User: The surface this minibinder covers is a patch of strands, loops and a little helix on an archaeal CoA-binding protein.

Target: MRIAIIGASKNREKFSNKAVRAYKENHHVVFPVNPNEREIEGLACYNSVFEIPLDIDAASIYLPPALGIKVADDIIKKKIKKVYLNPGSESDEIIRKLKKKRIQVLQECSIKAIGIDPEKYK

Starting binder: SEKAFRKLLRKAEKIEKKFEKRVKKIPNPLPEEAAELRRLGRVQLKHGQIAFPFMRNPQDAKAFLRYLARKLKQMAREAREQVKRRLAA

This is the structural model for those sequences.
């Protein structure tokens, strides 16, 4: 699966970094998104999900709600149909906005969603 | 197909060669700046090569190679601007 990790971090203690590693190690094509980074965990990092030159199957959001709502527009424009809202990224506004465009919204840890224990990653 | 994959690799190699030429044209970079720029360019290329098997049609491949060329060109331009600002300080 081609997945965008939005709010990816270089900090290996953060769940957004663990998500990059978990998906990469489990045979997914991972697209880290963070406008402040050029590279995360050996992968090219993108300024926005819309900048990614391939269709994306799912997006995983690791942003606070105020920033997440801005990214929702990019997800809609990119025609991504599946979104994980990780703990702390949820808001009624982003959920309503994505669901209005018939995007599947999963309010859960995206690492656990593929059967991986996040505590496996240091 | 195998033939299509090798064609993509050759095109990516041409993009890498153009990037290397742009890095060499940057005036008076610190050695670590040049090394880091080359490393980041390699990261971009390697990430693209990992993505090649997941491309669903020829338009994906063309769009990705065009993006890769633009991104590496932009990275070289930004590095050149950073060197200019440092030398002017």
């Amino acid at each position: 699966m081609r997945i965008a990790i939005i709010g990816a971090s270089k900090n290996r203690e953060k769940f957004s970094n663990k998500a990059v590693r978990a998906y990469k190690e489990n045979h997914h094509v991972v697209f880290p998104v963070n406008p402040n980074e050029r590279e995360i965990e050996g992968l090219a990092c993108y300024n926005s999900v819309f900048e990614i030159p391939l269709d994306i199957d799912a997006a995983s959001i690791y942003l606070p709600p105020a920033l997440g709502i801005k990214v929702a527009d990019d997800i809609i424009k990119k025609k991504i149909k599946k979104v994980y809202l990780n703990p702390g990224s949820e808001s009624d506004e982003i959920i309503r906005k994505l669901k209005k465009k018939r995007i599947q919204v999963l309010q859960e840890c995206s690492i656990k969603a593929i059967g991986i224990d996040p505590e496996k990653y240091k | 197909s195998e033939k299509a994959f090798r064609k993509l690799l050759r095109k990516a190699e041409k993009i890498e060669k153009k990037f290397e030429k742009r890095v060499k044209k940057i005036p008076n970079p610190l050695p670590e700046e040049a090394a880091e720029l080359r490393r980041l360019g390699r990261v971009q290329l390697k990430h693209g090569q990992i993505a090649f098997p997941f491309m669903r049609n020829p338009q994906d491949a063309k769009a990705f190679l065009r993006y890769l060329a633009r991104k590496l060109k932009q990275m070289a331009r930004e590095a050149r601007e950073q060197v200019k600002r440092r030398l002017a300080a």

How does the binder sit there?

Reply: Its second and third helices, and the loop joining them, lie against the target. All structures and binding changes here come from computation, with nothing measured in a lab. Each mutant is compared with the parent sequence, the best binder design up to that point.

User: Met55, in the binder's loop, rests against target Leu54. Does Met55Tyr strengthen or weaken the complex?

Reply: It is predicted to weaken it greatly, so the parent stays. No reliable bound arrangement emerges. A rigid aromatic ring may not fit where flexible methionine does.

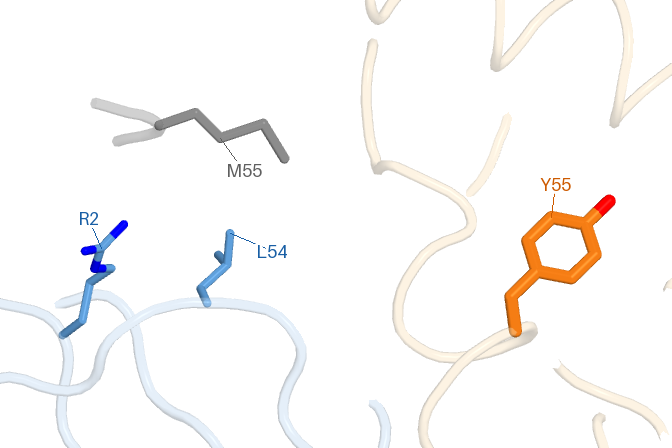
Met55Tyr overlaid on the parent's pose near target Arg2 and Leu54, with the old side chain gray, the new one orange and target residues blue. Dashes in these pictures mark polar contacts in a single prediction; the description keeps to bonds found in a majority of the models.

User: Binder Arg39, in the second helix, forms a salt bridge with target Glu39, and binder Glu78, in the third, forms one with target Arg38. Does Arg39Lys + Glu78Ile make a better or a worse binder?

Reply: Neither; predicted binding stays comparable, and the parent is kept. Both new residues lack steady target contacts, and binder Asp60 leaves target Leu54. The two bridges seem dispensable, perhaps because water competes for such charges.

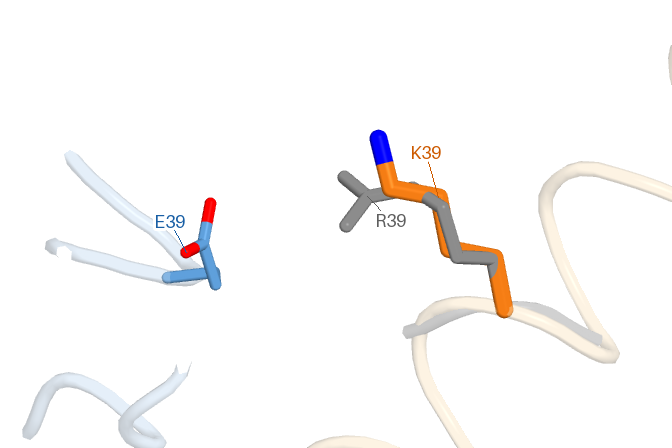
Arg39Lys beside target Glu39.

User: His47, in the binder's second helix, hydrogen-bonds to the backbone of target Val30 and Ala44 and nestles against Phe31, Leu43 and Ala44. Is it true that His47Glu would leave binding unaffected?

Reply: No, predicted binding drops sharply, and the swap is rejected. The mutant finds no dependable placement. Glutamate probably brings an unpaired charge into a largely nonpolar site, and it cannot donate hydrogen bonds to backbone carbonyls.

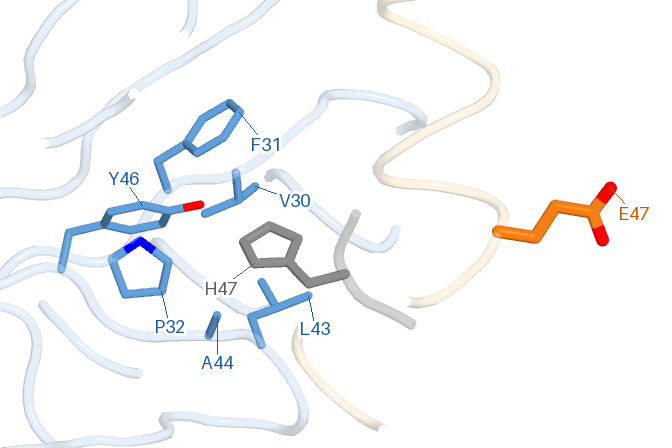
His47Glu overlaid on the parent's pose among target Val30, Phe31, Pro32, Leu43, Ala44 and Tyr46.

User: Arg56, in the binder's loop, lies against target Arg2 despite their like charges and forms a salt bridge with target Asp57. What verdict would you give Arg56Asp?

Reply: Unfavourable; computed binding goes down, so the parent stands. Asp56 pairs with target Arg2, but the Asp57 bridge disappears. Binder Phe54 also loses its backbone hydrogen bond to Arg2, and binder Asp60 its contact with target Leu54. The new charge pair apparently cannot repay those losses.

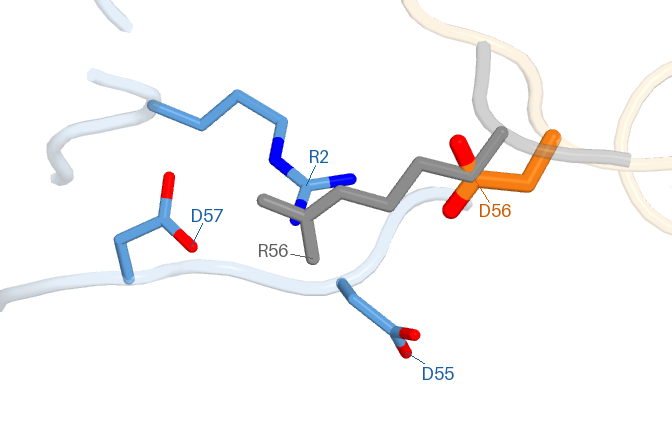
Arg56Asp with target Arg2, Asp55 and Asp57.

User: Gln44, in the binder's second helix, only grazes target Arg38, Ala44 and Cys45. Suppose Gln44Asn were present. Would the binder be poorer?

Reply: No, it is predicted to be better, and this mutant becomes the parent. Asn44 just brushes target Ala44, while binder Asp60 comes away from target Leu54. The shorter amide may fit more easily, but the contacts do not explain the gain.

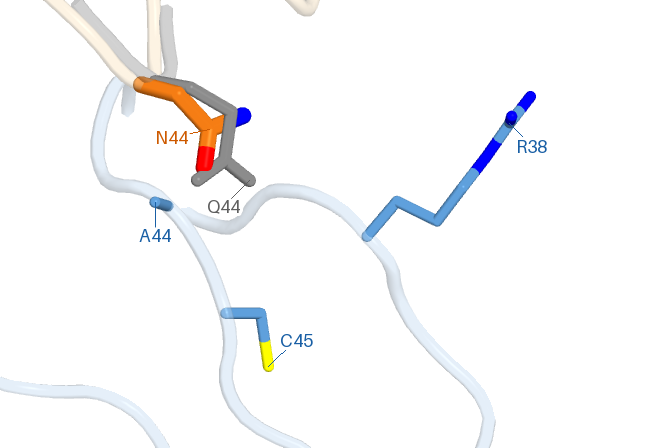
Gln44Asn near target Arg38, Ala44 and Cys45.

User: Leu40, in the same binder helix, leans on target Arg38. Evaluate the effect of Leu40Ile on affinity.

Reply: Predicted affinity decreases steeply, with no trustworthy docked structure, so leucine stays. Isoleucine is equally greasy but branches next to the backbone, which may spoil the fit or strain the helix.

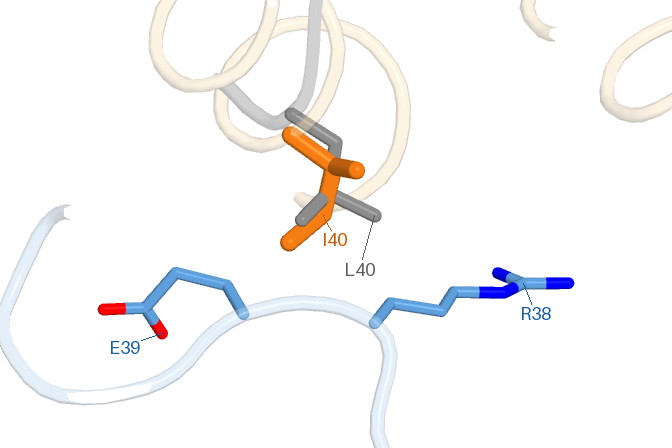
Leu40Ile near target Arg38 and Glu39.

User: Gly41, in the binder's second helix, has no steady target contact. Tyr67, in the third, sits against target Tyr46, Glu51 and Pro53. Does Gly41Ala + Tyr67Phe strengthen or weaken the complex?

Reply: It strengthens the modelled complex, and both swaps enter the parent. Ala41 makes no lasting contact, and Phe67 keeps the same three neighbours. Binder Asn44 now settles on target Ala44, binder Phe54 reaches target Met1, and binder Lys71 hydrogen-bonds to the backbone of target Cys45. Alanine may steady the helix, and the ring seems to manage without its hydroxyl, but neither swap can be credited alone.

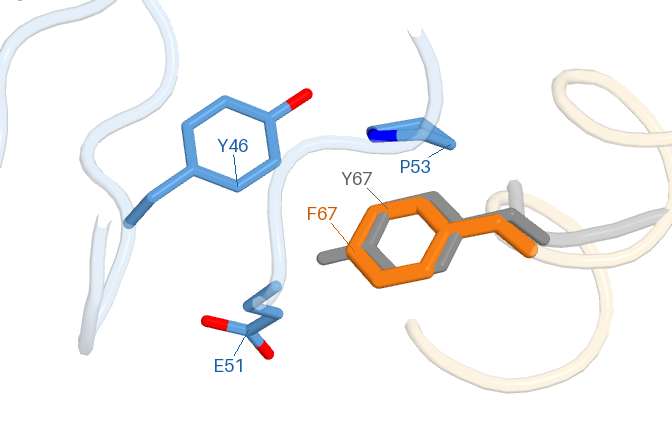
Tyr67Phe against target Tyr46, Glu51 and Pro53.

User: Phe64, in the binder's third helix, covers target Pro53 and Leu54. Does Phe64Tyr make a better or a worse binder?

Reply: A much worse one in the prediction, so the parent is unchanged. Tyr64 touches both residues still, but binder Asn44, Phe54 and Arg56 lose their packing on target Ala44, Met1 and Arg2, respectively. In this parent, accommodating the hydroxyl may shift the wider interface.

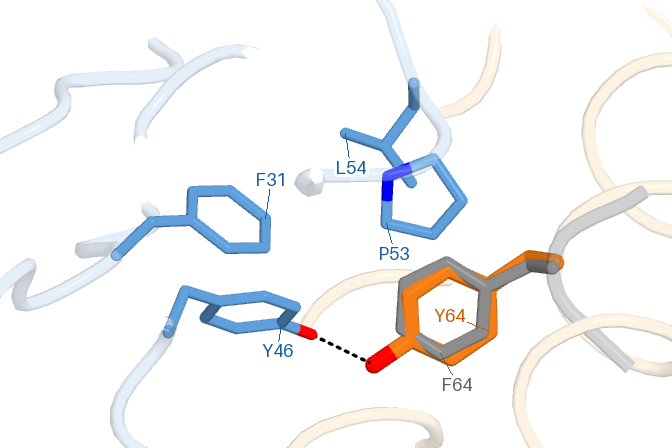
Phe64Tyr among target Phe31, Tyr46, Pro53 and Leu54.

User: Phe54, ending the binder's second helix, contacts target Met1, Arg2 and Val29, with a backbone hydrogen bond to Arg2. Binder Arg56 still meets target Arg2 and Asp57. Is it true that Phe54Met + Arg56Asp would leave binding unaffected?

Reply: No, computed binding falls a long way, and the pair is discarded. Met54 holds only target Val29, and Asp56 has no steady partner. Binder Asn44's packing and Lys71's hydrogen bond go too. Arg56Asp is already unfavourable alone, and losing the broad ring plausibly adds to the damage.

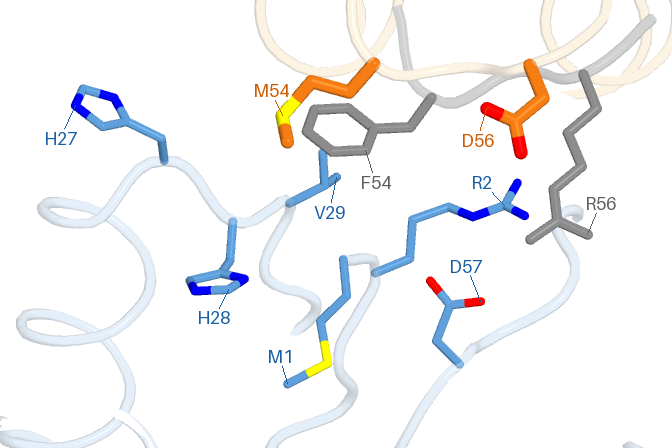
Phe54Met + Arg56Asp near target Met1, Arg2, His27, His28, Val29 and Asp57.

User: Back at binder Phe64, over target Pro53 and Leu54, what verdict would you give Phe64Ile?

Reply: Neutral; predicted binding is flat, and phenylalanine stays. Ile64 keeps target Leu54, binder Ala63 picks up target Pro53, and binder Asp60 gains a salt bridge with target Arg2. Binder Asn44 loses its packing on target Ala44, and binder Phe54 on target Met1 and Arg2. The changes may cancel, suggesting that a ring is optional here.

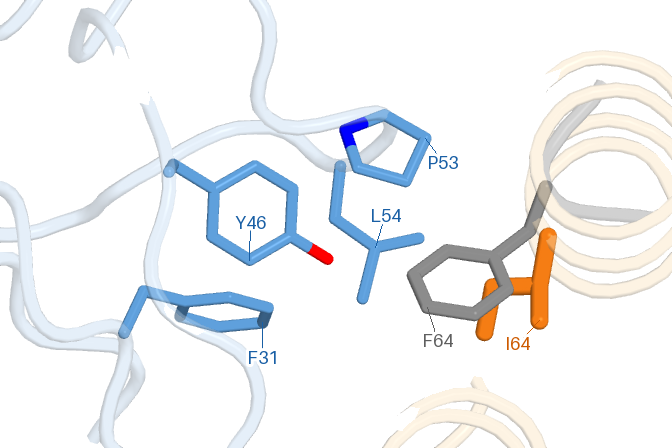
Phe64Ile among target Phe31, Tyr46, Pro53 and Leu54.

User: Binder His47 has those backbone bonds to target Val30 and Ala44, and packs against Phe31, Leu43 and Ala44. Suppose His47Gln were present. Would the binder be poorer?

Reply: Yes, far poorer by prediction, so histidine stays. Gln47 keeps both bonds, still touches target Phe31 and Ala44, and adds packing and a hydrogen bond with target Tyr46, but loses Leu43. Binder Asn44, Phe54 and Arg56 each shed a contact, and binder Asp60 nears the like-charged target Asp55. Taken with the glutamate result, this suggests that the ring's shape matters beyond its hydrogen bonds.

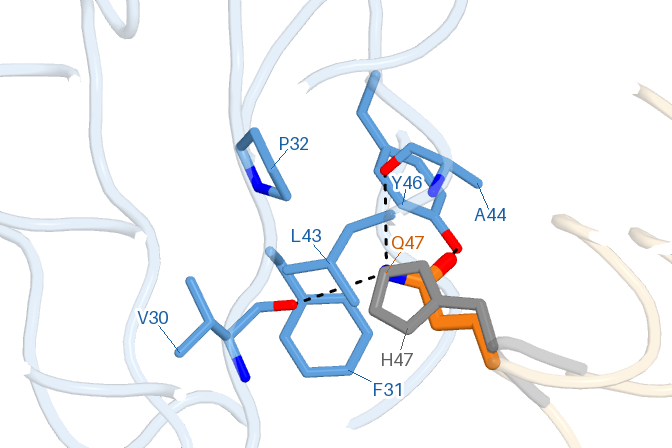
His47Gln among target Val30, Phe31, Pro32, Leu43, Ala44 and Tyr46.

User: Val43, in the binder's second helix, tucks against target Glu39, Leu43 and Ala44. Evaluate the effect of Val43Lys on affinity.

Reply: Expected affinity decreases heavily, and the parent is retained. No convincing complex forms. Although target Glu39 offers an opposite charge, lysine is probably too long and polar for this spot.

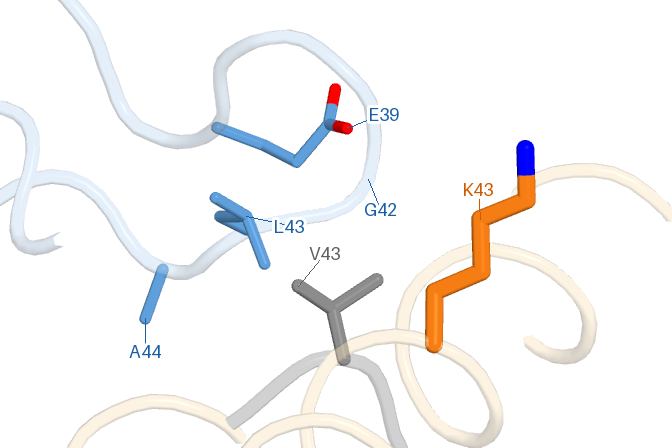
Val43Lys near target Glu39, Gly42, Leu43 and Ala44.

User: At that same valine, against target Glu39, Leu43 and Ala44, does Val43Tyr strengthen or weaken the complex?

Reply: It severely weakens the predicted complex and is dropped. Again the binder has no settled placement. Two chemically different, larger residues fare alike, which points to limited room.

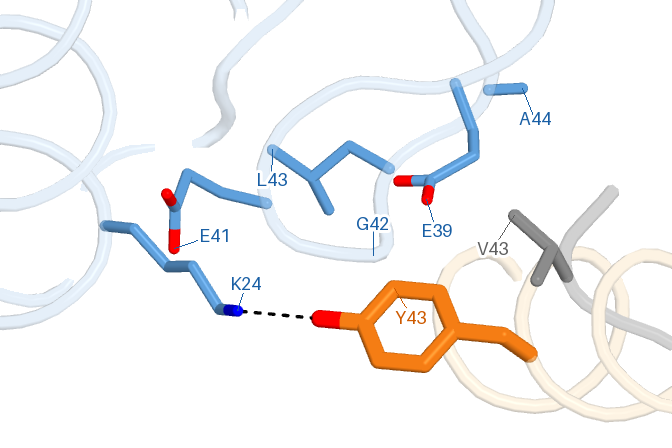
Val43Tyr near target Lys24, Glu39, Glu41, Gly42, Leu43 and Ala44.

User: Binder Arg39 pairs with target Glu39, and binder Phe54 spans target Met1, Arg2 and Val29. Does Arg39Lys + Phe54Met make a better or a worse binder?

Reply: A far worse one, as modelled, so the parent holds. Lys39 hardly reaches target Glu39. Met54 touches target Arg2 and Val29 but loses Met1 and the backbone bond, while binder Asn44 and Arg56 lose packing. Since Arg39Lys is tolerated in the earlier pair, Phe54Met is the likelier cause, though it is not tested alone.

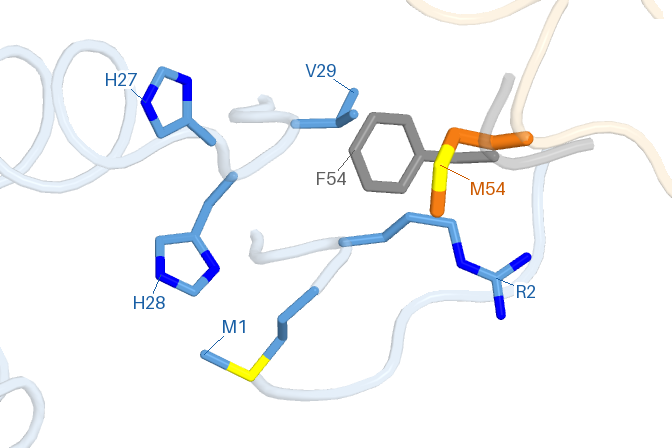
Phe54Met near target Met1, Arg2, His27, His28 and Val29.

User: Leu8, in the binder's first helix, has no steady contact with the target. Is it true that Leu8Phe would leave binding unaffected?

Reply: No, predicted binding rises, making this the new parent. Phe8 also stays clear of the target, and binder Arg56 stops packing on target Arg2. The contacts offer no explanation, though the ring might improve packing among the binder's own helices.

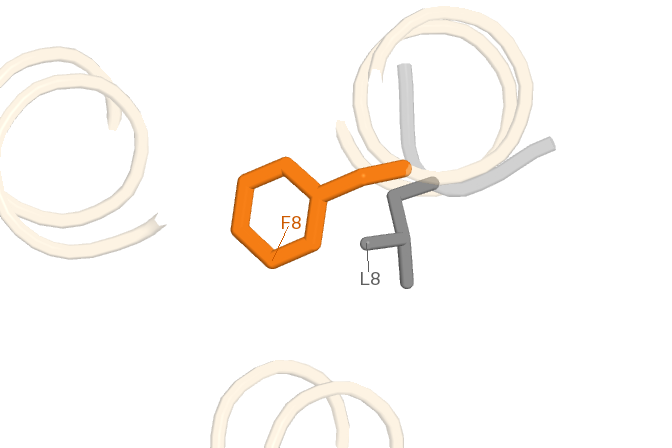
Leu8Phe, with no target residue close enough to be drawn.

User: Ala12, also in the binder's first helix, has no steady target contact, while binder Phe64 lies on target Pro53 and Leu54. What verdict would you give Ala12Gln + Phe64Tyr?

Reply: Neutral; computed binding is about level, and neither swap is kept. Gln12 makes no lasting contact, and Tyr64 touches only target Pro53. Tyrosine's earlier penalty thus seems to depend on context, but the binder's Gln12 and Phe8 are both new since then, so the cause is unclear.

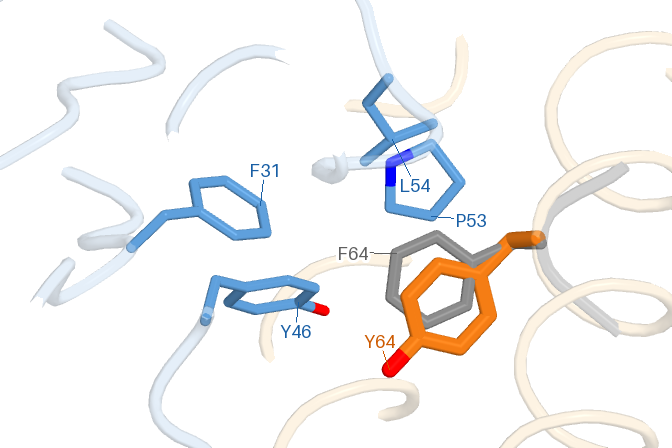
Phe64Tyr with target Phe31, Tyr46, Pro53 and Leu54.

User: Ala51, in the binder's second helix, lightly brushes target Val29, Phe31 and Leu54. Suppose Ala51Gly were present. Would the binder be poorer?

Reply: Yes, it is predicted to be much poorer, so alanine stays. Gly51 only skims target Val29, and binder Phe54 loses target Met1, although binder Glu78 bridges to target Arg38. Removing the methyl probably leaves a gap and loosens the helix.

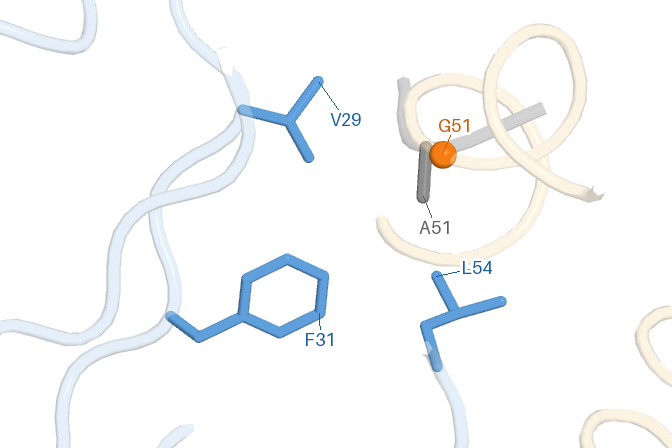
Ala51Gly near target Val29, Phe31 and Leu54.

User: Which design comes out best overall?

Reply: The one carrying Leu8Phe + Gly41Ala + Gln44Asn + Tyr67Phe. Its interface is confidently modelled, and it is predicted to bind far better than the starting design.

Final binder: SEKAFRKFLRKAEKIEKKFEKRVKKIPNPLPEEAAELRRLARVNLKHGQIAFPFMRNPQDAKAFLRFLARKLKQMAREAREQVKRRLAA

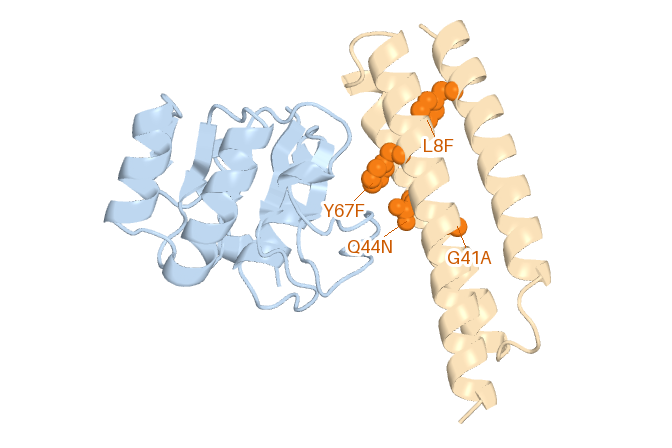
The whole final complex, with the target pale blue, the binder pale orange and side chains that differ from the start as orange spheres.

User: What does this target want from a binder?

Reply: The predictions favour a close, mostly nonpolar fit. On the binder's second helix, that means leucine at 40 against target Arg38, compact valine at 43 against target Leu43, and alanine at 51. Histidine at 47 supplies both a ring against target Phe31 and hydrogen bonds to the backbone of target Val30 and Ala44. Phenylalanine at 54 appears best for covering target Met1, Arg2 and Val29.

The target's Pro53 and Leu54 suit hydrophobic partners on the binder: methionine at 55, phenylalanine or isoleucine at 64, and phenylalanine at 67, with Lys71 bonding to the target's backbone nearby. Short Asn44 is favoured too, as are Phe8 and, alongside Phe67, Ala41, which may support the binder's fold. The salt bridges from binder positions 39 and 78 look less important.

The predictions argue against bulk at binder position 43, isoleucine at 40, glutamate or glutamine at 47, glycine at 51, tyrosine at 55, aspartate at 56 and probably methionine at 54. Tyrosine at 64 is a risk that seems to depend on the rest of the binder.